The target is PilI, a twitching motility protein from Gammaproteobacteria; the sequence used here may be a single domain of it.

Target sequence: MSADLRALRGDPFEQLLALEARLRAARMDAAAGEAQSWTGLGFRLGQTWLVAPRDDVREVIPPPSTTRVPNARGWMRGLANVRGELLAIVDLPALLGLPQAEHQRMQRVLVLNSRRNPVGMLVDEVAGYRQFTPGEQRAEMATQAGPFTPFLLGAFVREGQPWLVFSLHKLVQDESFRSAAL

The starting design is a 67-residue minibinder: NEKEEAEKEAREALESFLWALRIFMALEKRLKKTGPSDPEFLKLIEMAKKQANESLEEFIEAARKAQ

Predicted starting complex, target first:
Amino acid sequence: MSADLRALRGDPFEQLLALEARLRAARMDAAAGEAQSWTGLGFRLGQTWLVAPRDDVREVIPPPSTTRVPNARGWMRGLANVRGELLAIVDLPALLGLPQAEHQRMQRVLVLNSRRNPVGMLVDEVAGYRQFTPGEQRAEMATQAGPFTPFLLGAFVREGQPWLVFSLHKLVQDESFRSAAL
Amino acid sequence: NEKEEAEKEAREALESFLWALRIFMALEKRLKKTGPSDPEFLKLIEMAKKQANESLEEFIEAARKAQ
Repeated sequence: MSADLRALRGDPFEQLLALEARLRAARMDAAAGEAQSWTGLGFRLGQTWLVAPRDDVREVIPPPSTTRVPNARGWMRGLANVRGELLAIVDLPALLGLPQAEHQRMQRVLVLNSRRNPVGMLVDEVAGYRQFTPGEQRAEMATQAGPFTPFLLGAFVREGQPWLVFSLHKLVQDESFRSAAL
Repeated sequence: NEKEEAEKEAREALESFLWALRIFMALEKRLKKTGPSDPEFLKLIEMAKKQANESLEEFIEAARKAQ
């Protein structure tokens, strides 16, 4: 039940109890949030480590077999049937003009968490989920990051290692992706 | 406002439909040139057709709501 609706309805004692419950929840989040963490999925493109927001990625899979789409751009690796779902597999390093992977065994596909965009993103390596605190934010590193810049939400630094926060949703919504794909 | 959000949803649904349609048309063009010979390719064409049809239905519904 929404505490806001109860507060509007206005038995003063009930309003106080609802307010206290909200304040307690906020304080518990803030106390946990002194060590508050943001979680993303770590991955590598070329020599750059990035992290996708946790909710951008539905799943991580080994690169599936693909069928090429005639006359598609070179970064369009092809189509894959993944458990009865048709996914377009995008070679993300190629799309961004990066070198091909030296170790293809490390490659994985990040399946985008979007019903309208059935796309999988081939990346050079996945490092698993990473948690960062607000004190590790270094947003200025996201403003001049070469080909990644249009898709970045921010950046973190931990133990001297930069992690660029890369939005897969911004990528698939970008005009260069939409207009150039086919 | 509610009308602006509905129009945004319709635009995004249209773009998804056009994406799916282009994939289907590319596979169909290849089939017409080479003829049916690969069952897996024919299955992909049917899946692409289904995806395009579903995306079209989503666009029609979103466009109706945006009116």

The site on PilI combines nonpolar strand residues (Leu79, Leu86), a helical stretch (Phe177, Arg178, Ala181) and loops bearing Thr67, Pro70, Arg115 and Arg116. The binder meets it with two helices. All structures here come from a model, and the effects on binding are predictions made by scoring them, not measurements. Each design is built from and compared with the best so far, called the reference.

## Design 1

The binder's Glu9 forms a salt bridge with the target's Arg116, while its Glu12 only grazes Arg116 and Gln173. What follows from changing glutamate 9 to serine and glutamate 12 to phenylalanine?

The design is inferior by the score. Ser9 hydrogen-bonds to Arg116, Phe12 makes little contact, and the binder shifts, losing the bond from its Ser16 to the Arg116 backbone. A charge pair seems to have been given up for no useful packing.

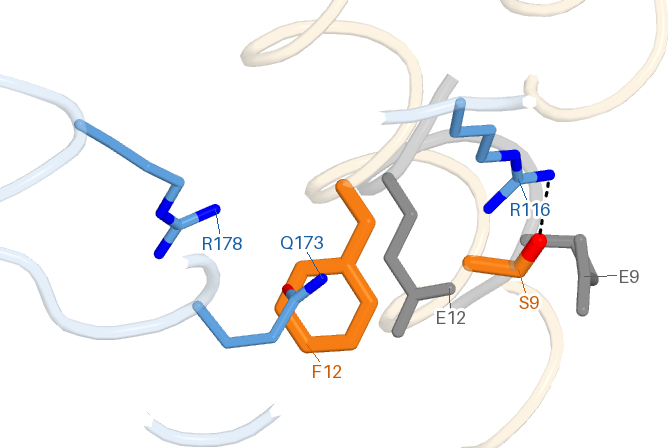
Glutamate 9 to serine and glutamate 12 to phenylalanine, with old side chains gray, new ones orange, and the target's Arg116, Gln173 and Arg178 blue. The close-ups each come from a single predicted structure, whose polar contacts are dashed; only those that persist from model to model count as bonds in the text.

## Design 2

Binder Leu27 rests against the target's Leu79. How does changing leucine 27 to tyrosine fare?

By the score it is far inferior, and the binder can no longer be placed reliably. The larger, hydroxyl-bearing ring probably does not fit where leucine did.

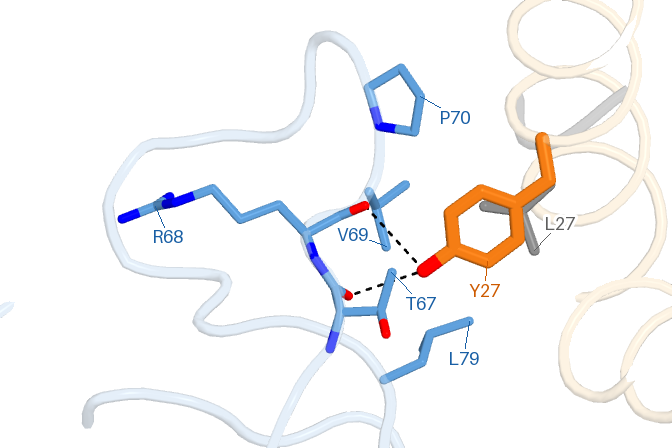
Leucine 27 to tyrosine, near the target's Thr67, Pro70 and Leu79.

## Design 3

The binder's Trp19 lies against Phe177 and Ala181 in the target's helix. What is the effect of changing tryptophan 19 to phenylalanine?

The result is inferior by the score. Phe19 touches the target's Ala88 and Ala181 but misses Phe177. Elsewhere, binder Glu12 gains a salt bridge to target Arg116, and binder Gln51 loses its hydrogen bond to target Leu86. The smaller ring likely covers this nonpolar patch less fully.

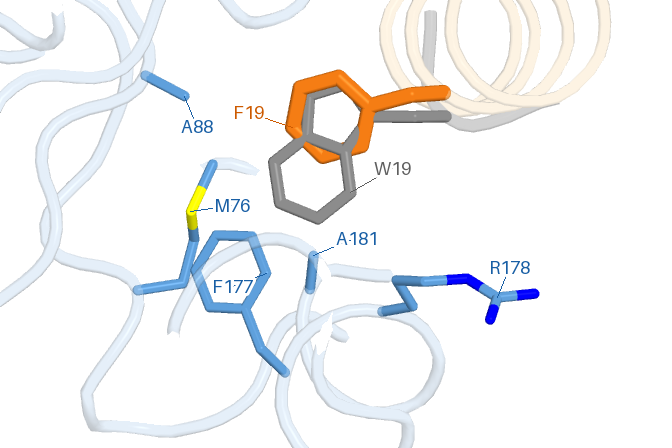
Tryptophan 19 to phenylalanine, among the target's Ala88, Phe177 and Ala181.

## Design 4

Binder Gln51 hydrogen-bonds to the backbone of the target's Leu86, and binder Glu12 brushes target Arg116 and Gln173. What if we change glutamate 12 to glutamine and glutamine 51 to leucine?

This pair is inferior by the score, so the starting design remains the reference. Gln12 stays peripheral, while Leu51 contacts the target's Pro118. A leucine side chain cannot make the hydrogen bond, which may be the cost.

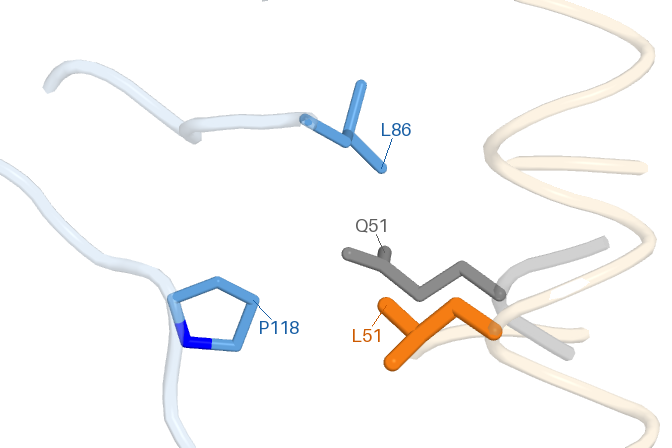
Glutamine 51 to leucine, beside the target's Leu86 and Pro118.

## Design 5

The binder's Glu15 contacts target Arg178, and its Ser16 leans on target Arg116 while hydrogen-bonding to that residue's backbone. What comes of changing glutamate 15 to asparagine and serine 16 to alanine?

The design is superior by the score and becomes the reference. Asn15 and Ala16 keep the same partners, without serine's hydrogen bond. Binder Glu12 now settles against target Gln173, and binder Ala13 against Arg116. The helix may sit more snugly, though neither substitution can be credited alone.

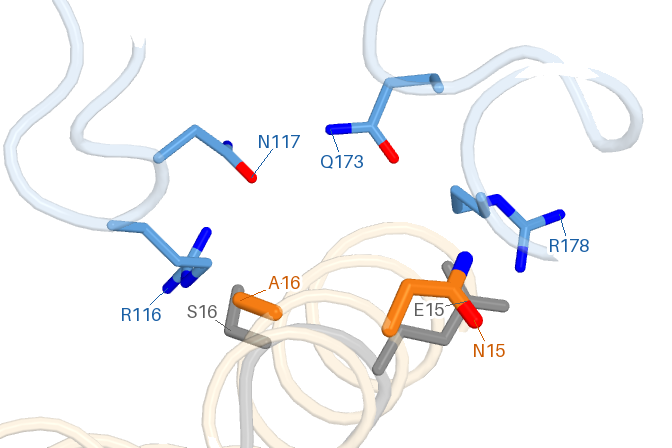
Glutamate 15 to asparagine and serine 16 to alanine, with the target's Arg116, Gln173 and Arg178.

## Design 6

Binder Leu27 and Arg30 touch the target's Leu79 and Pro70, respectively. How does the design respond to changing leucine 27 to isoleucine and arginine 30 to threonine?

It is inferior by the score. Both contacts persist, and binder Glu12 adds a salt bridge with target Arg116, so the contacts do not explain the result. Both new residues branch at the beta carbon, which may suit this helix less well.

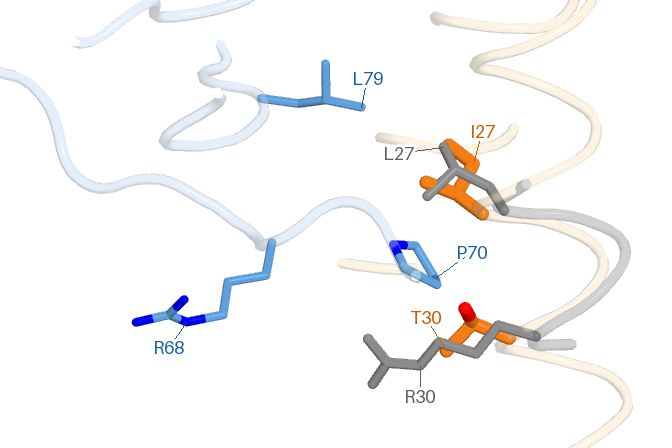
Leucine 27 to isoleucine and arginine 30 to threonine, facing the target's Pro70 and Leu79.

## Design 7

The binder's Arg30 meets target Pro70, while its Gln51 touches target Leu86 and Pro118 and bonds to the Leu86 backbone. What happens on changing arginine 30 to isoleucine and glutamine 51 to isoleucine?

The outcome is far inferior by the score, with no trustworthy arrangement of the complex. Losing glutamine's hydrogen bond is a plausible contributor, as in design 4, but the two effects cannot be separated.

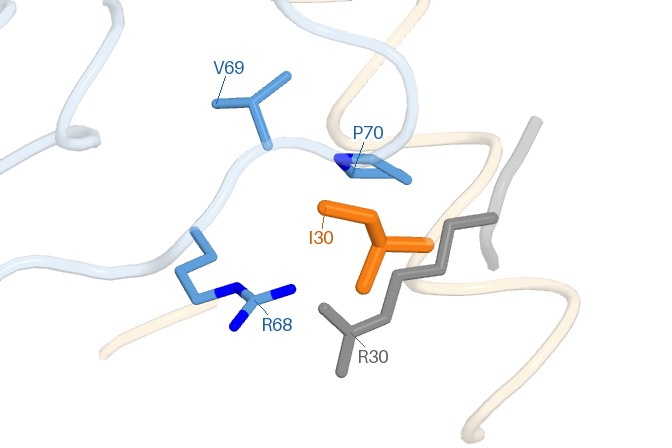
Arginine 30 to isoleucine, by the target's Arg68, Val69 and Pro70.

## Design 8

Glu58, on the binder's second helix, forms salt bridges with the target's Arg115 and Arg116. What does changing glutamate 58 to aspartate do?

The substitution is superior by the score and is carried forward. Asp58 pairs only with Arg116 in this model, so the contacts offer no clear explanation. Perhaps the shorter side chain presents the same charge with less flexibility to lose.

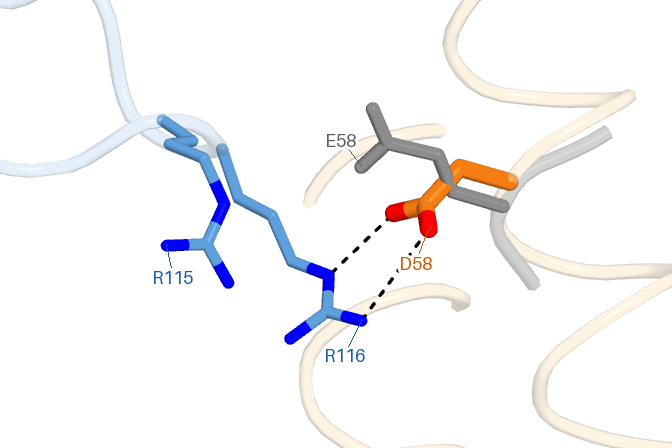
Glutamate 58 to aspartate, opposite the target's Arg115 and Arg116.

## Design 9

Binder Ala13 touches the target's Arg116, and binder Trp19 covers the target's Phe177, Arg178 and Ala181. Where does changing alanine 13 to glutamine and tryptophan 19 to aspartate lead?

It gives a design far inferior by the score, whose position on the target is uncertain. The likeliest cause is a small, charged side chain replacing a broad ring on a largely nonpolar surface, although Gln13 may contribute.

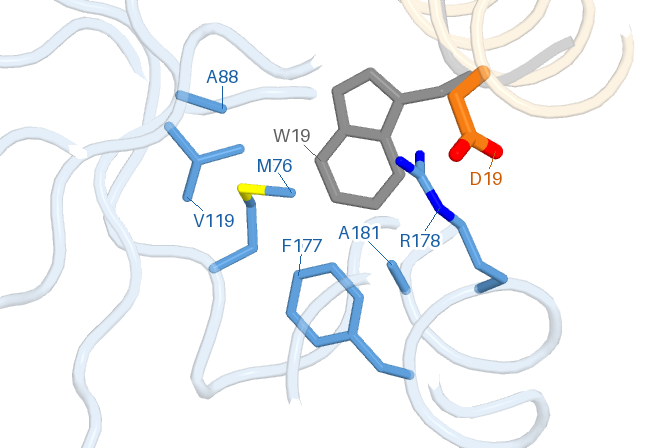
Tryptophan 19 to aspartate, overlaid on the reference's pose, with the target's Phe177, Arg178 and Ala181.

## Design 10

The binder's Ala16 sits against target Arg116, and its Met47 stretches across the target's Asn81, Gly84, Glu85 and Leu86. What results from changing alanine 16 to tyrosine and methionine 47 to leucine?

By the score, the design is far inferior. Tyr16 reaches the target's Pro118 as well as Arg116, but Leu47 retains only Asn81 and Gly84. Binder Trp19 trades target Phe177 for Pro118, and binder Glu12 leaves target Gln173. Tyrosine may push the first helix aside, while leucine seems to lack methionine's reach.

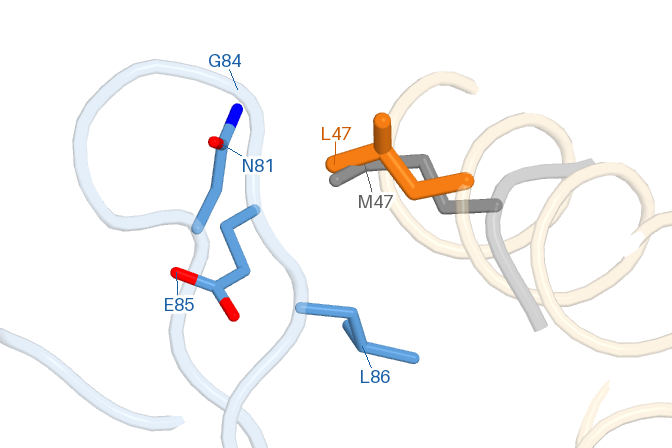
Methionine 47 to leucine, alongside the target's Asn81, Gly84, Glu85 and Leu86.

## Design 11

Binder Arg30 and Leu44 contact the target's Pro70 and Thr67, respectively. How does changing arginine 30 to valine and leucine 44 to serine turn out?

The pair proves far inferior by the score. Val30 still meets Pro70, but Ser44 only skims the target's Thr67 and Leu86. A small polar residue at position 44 probably leaves a gap in the packing.

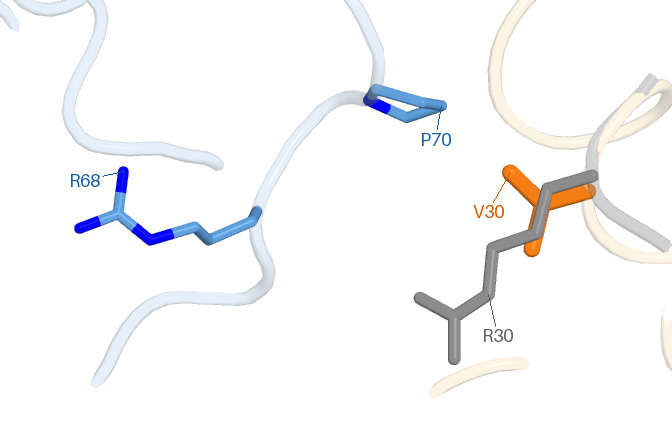
Arginine 30 to valine, near the target's Arg68 and Pro70.

## Design 12

The reference still has Arg30 on the target's Pro70 and Leu44 on the target's Thr67. What about changing arginine 30 to tyrosine and leucine 44 to isoleucine?

This design is superior by the score, and both substitutions enter the reference. Tyr30 lies against Pro70, while Ile44 touches the target's Leu79 and Leu86 in addition to Thr67. Aromatic rings often stack well on proline, and isoleucine appears to fit the leucine patch; either or both could account for the gain.

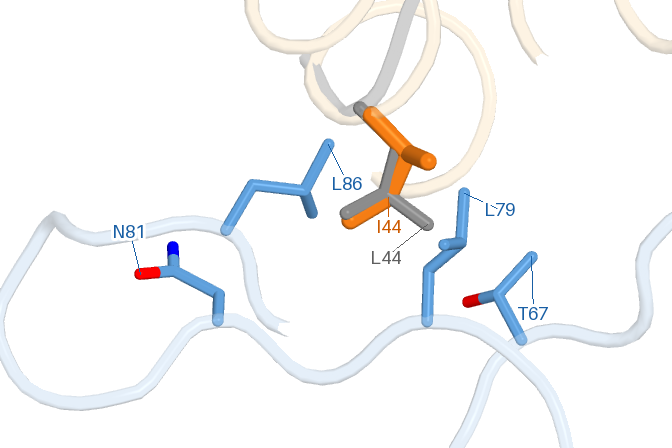
Leucine 44 to isoleucine, among the target's Thr67, Leu79 and Leu86.

## Design 13

Binder Ala13 touches target Arg116, and binder Asn15 contacts target Arg178, with a backbone hydrogen bond between them. What is the effect of changing alanine 13 to leucine and asparagine 15 to isoleucine?

The result is far inferior by the score. Both residues keep their partners, but the hydrogen bond disappears. Binder Glu12 leaves target Gln173 for a salt bridge with Arg178, and binder Trp19 and Asp58 lose the contacts they make in the reference with target Met76 and Arg115, respectively. The pair may disturb how the whole binder sits.

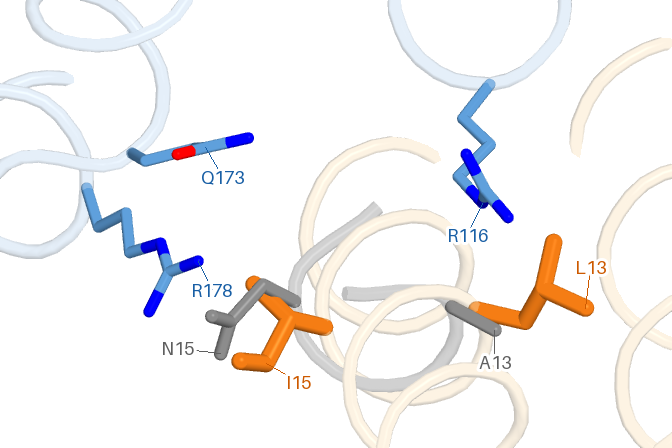
Alanine 13 to leucine and asparagine 15 to isoleucine, with the target's Arg116, Gln173 and Arg178.

## Design 14

The binder's Glu12 rests on the target's Gln173. What happens on changing glutamate 12 to glutamine alone?

The design is level with the reference by the score and is not adopted. Gln12 has only glancing contact with the target's Arg116 and Gln173. Charge here seems dispensable, which points to position 51 as the likelier problem in design 4.

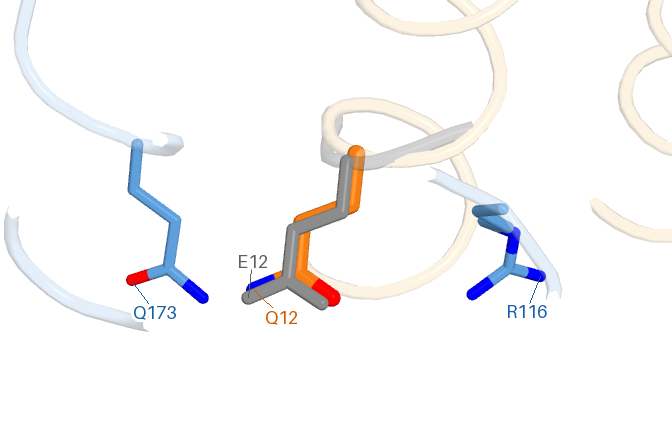
Glutamate 12 to glutamine, beside the target's Arg116 and Gln173.

## Design 15

Binder Ala13 meets target Arg116, and binder Ile44 sits among the target's Thr67, Leu79 and Leu86. What follows from changing alanine 13 to glycine and isoleucine 44 to arginine?

By the score this is far inferior, and the model finds no dependable placement. Arginine would bring a long, charged side chain into a mostly nonpolar patch, and glycine may also loosen the first helix.

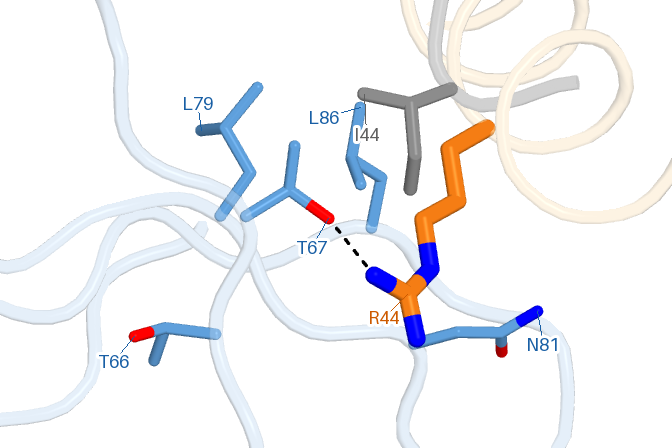
Isoleucine 44 to arginine, by the target's Thr67, Leu79 and Leu86.

## Design 16

The binder's Arg22 lies against Leu182, the last residue of the target sequence. How does changing arginine 22 to glycine fare?

The two designs are comparable by the score, and the reference keeps arginine. Gly22 hardly reaches the target's Ala181 and Leu182, while binder Asn15 gains a hydrogen bond to target Arg178. Either the old contact matters little or the new bond offsets its loss.

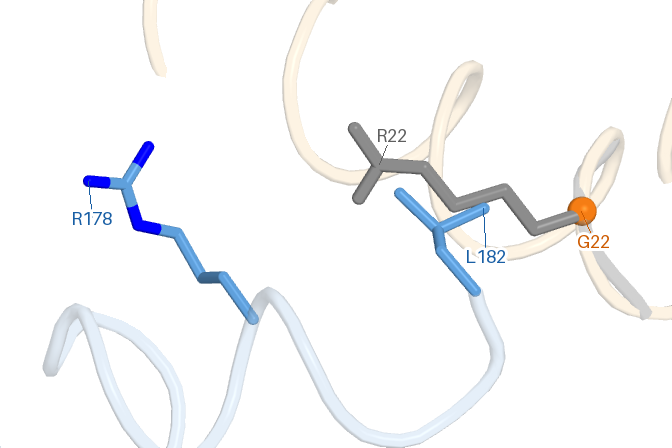
Arginine 22 to glycine, near the target's Arg178 and Leu182.

## Design 17

Binder Ala13 touches target Arg116, and binder Asn15 has its contact and backbone hydrogen bond with target Arg178. What comes of changing alanine 13 to tryptophan and asparagine 15 to tyrosine?

The design is about equal by the score, so the reference stands. Trp13 spans the target's Arg115 and Arg116, and Tyr15 touches Arg178 without the hydrogen bond. Binder Glu12 exchanges target Gln173 for contact with Arg116 and a salt bridge to Arg178, while binder Asp58 loses its bridge to Arg116. Gains and losses may cancel, and bulk alone seems unable to explain design 13.

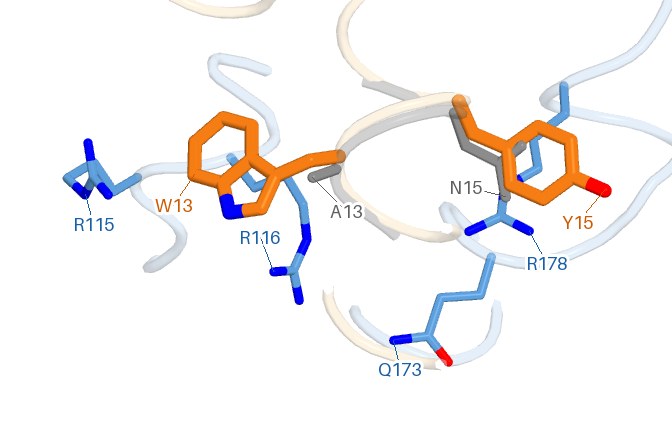
Alanine 13 to tryptophan and asparagine 15 to tyrosine, with the target's Arg115, Arg116 and Arg178.

## What PilI wants from a binder

The best overall is design 12, far superior to the start by the score and with a confidently predicted interface. It carries glutamate 15 to asparagine, serine 16 to alanine, arginine 30 to tyrosine, leucine 44 to isoleucine and glutamate 58 to aspartate.

Final sequence: NEKEEAEKEAREALNAFLWALRIFMALEKYLKKTGPSDPEFLKIIEMAKKQANESLEDFIEAARKAQ

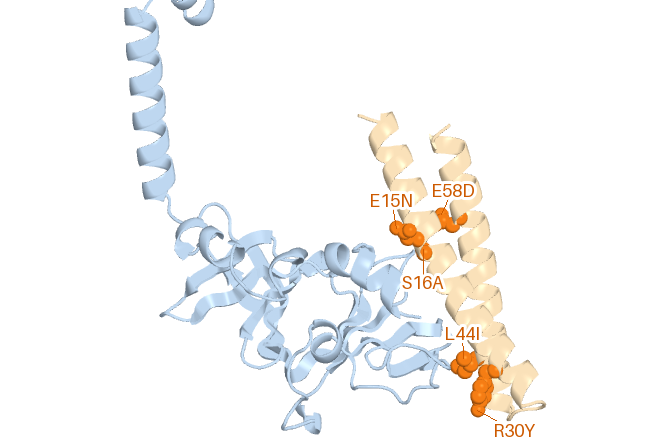
The final complex, with the target pale blue, the binder pale orange and side chains that differ from the start as orange spheres.

The predictions favor a well-fitted nonpolar core. That means tryptophan at binder position 19 over the target's Met76, Ala88, Phe177 and Ala181, isoleucine at 44 against the target's Leu79 and Leu86, and a long, flexible methionine at 47. They also favor tyrosine at 30 beside target Pro70, and keeping leucine at 27.

Around this core, the favored binder has glutamine at 51 to bond with the target's Leu86 backbone, a small alanine at 16 and asparagine at 15. Its acidic Glu9 and Asp58 face target Arg116, with Asp58 also reaching target Arg115 in the final model. Apart from those at 19, 27 and 58, these preferences rest on paired substitutions and are less certain. Binder positions 12 and 22 appear more tolerant.

The predictions argue against shrinking the binder's Trp19, putting charge at 19 or 44, placing serine at 44 or tyrosine at 16 or 27, and replacing Gln51 with a nonpolar side chain.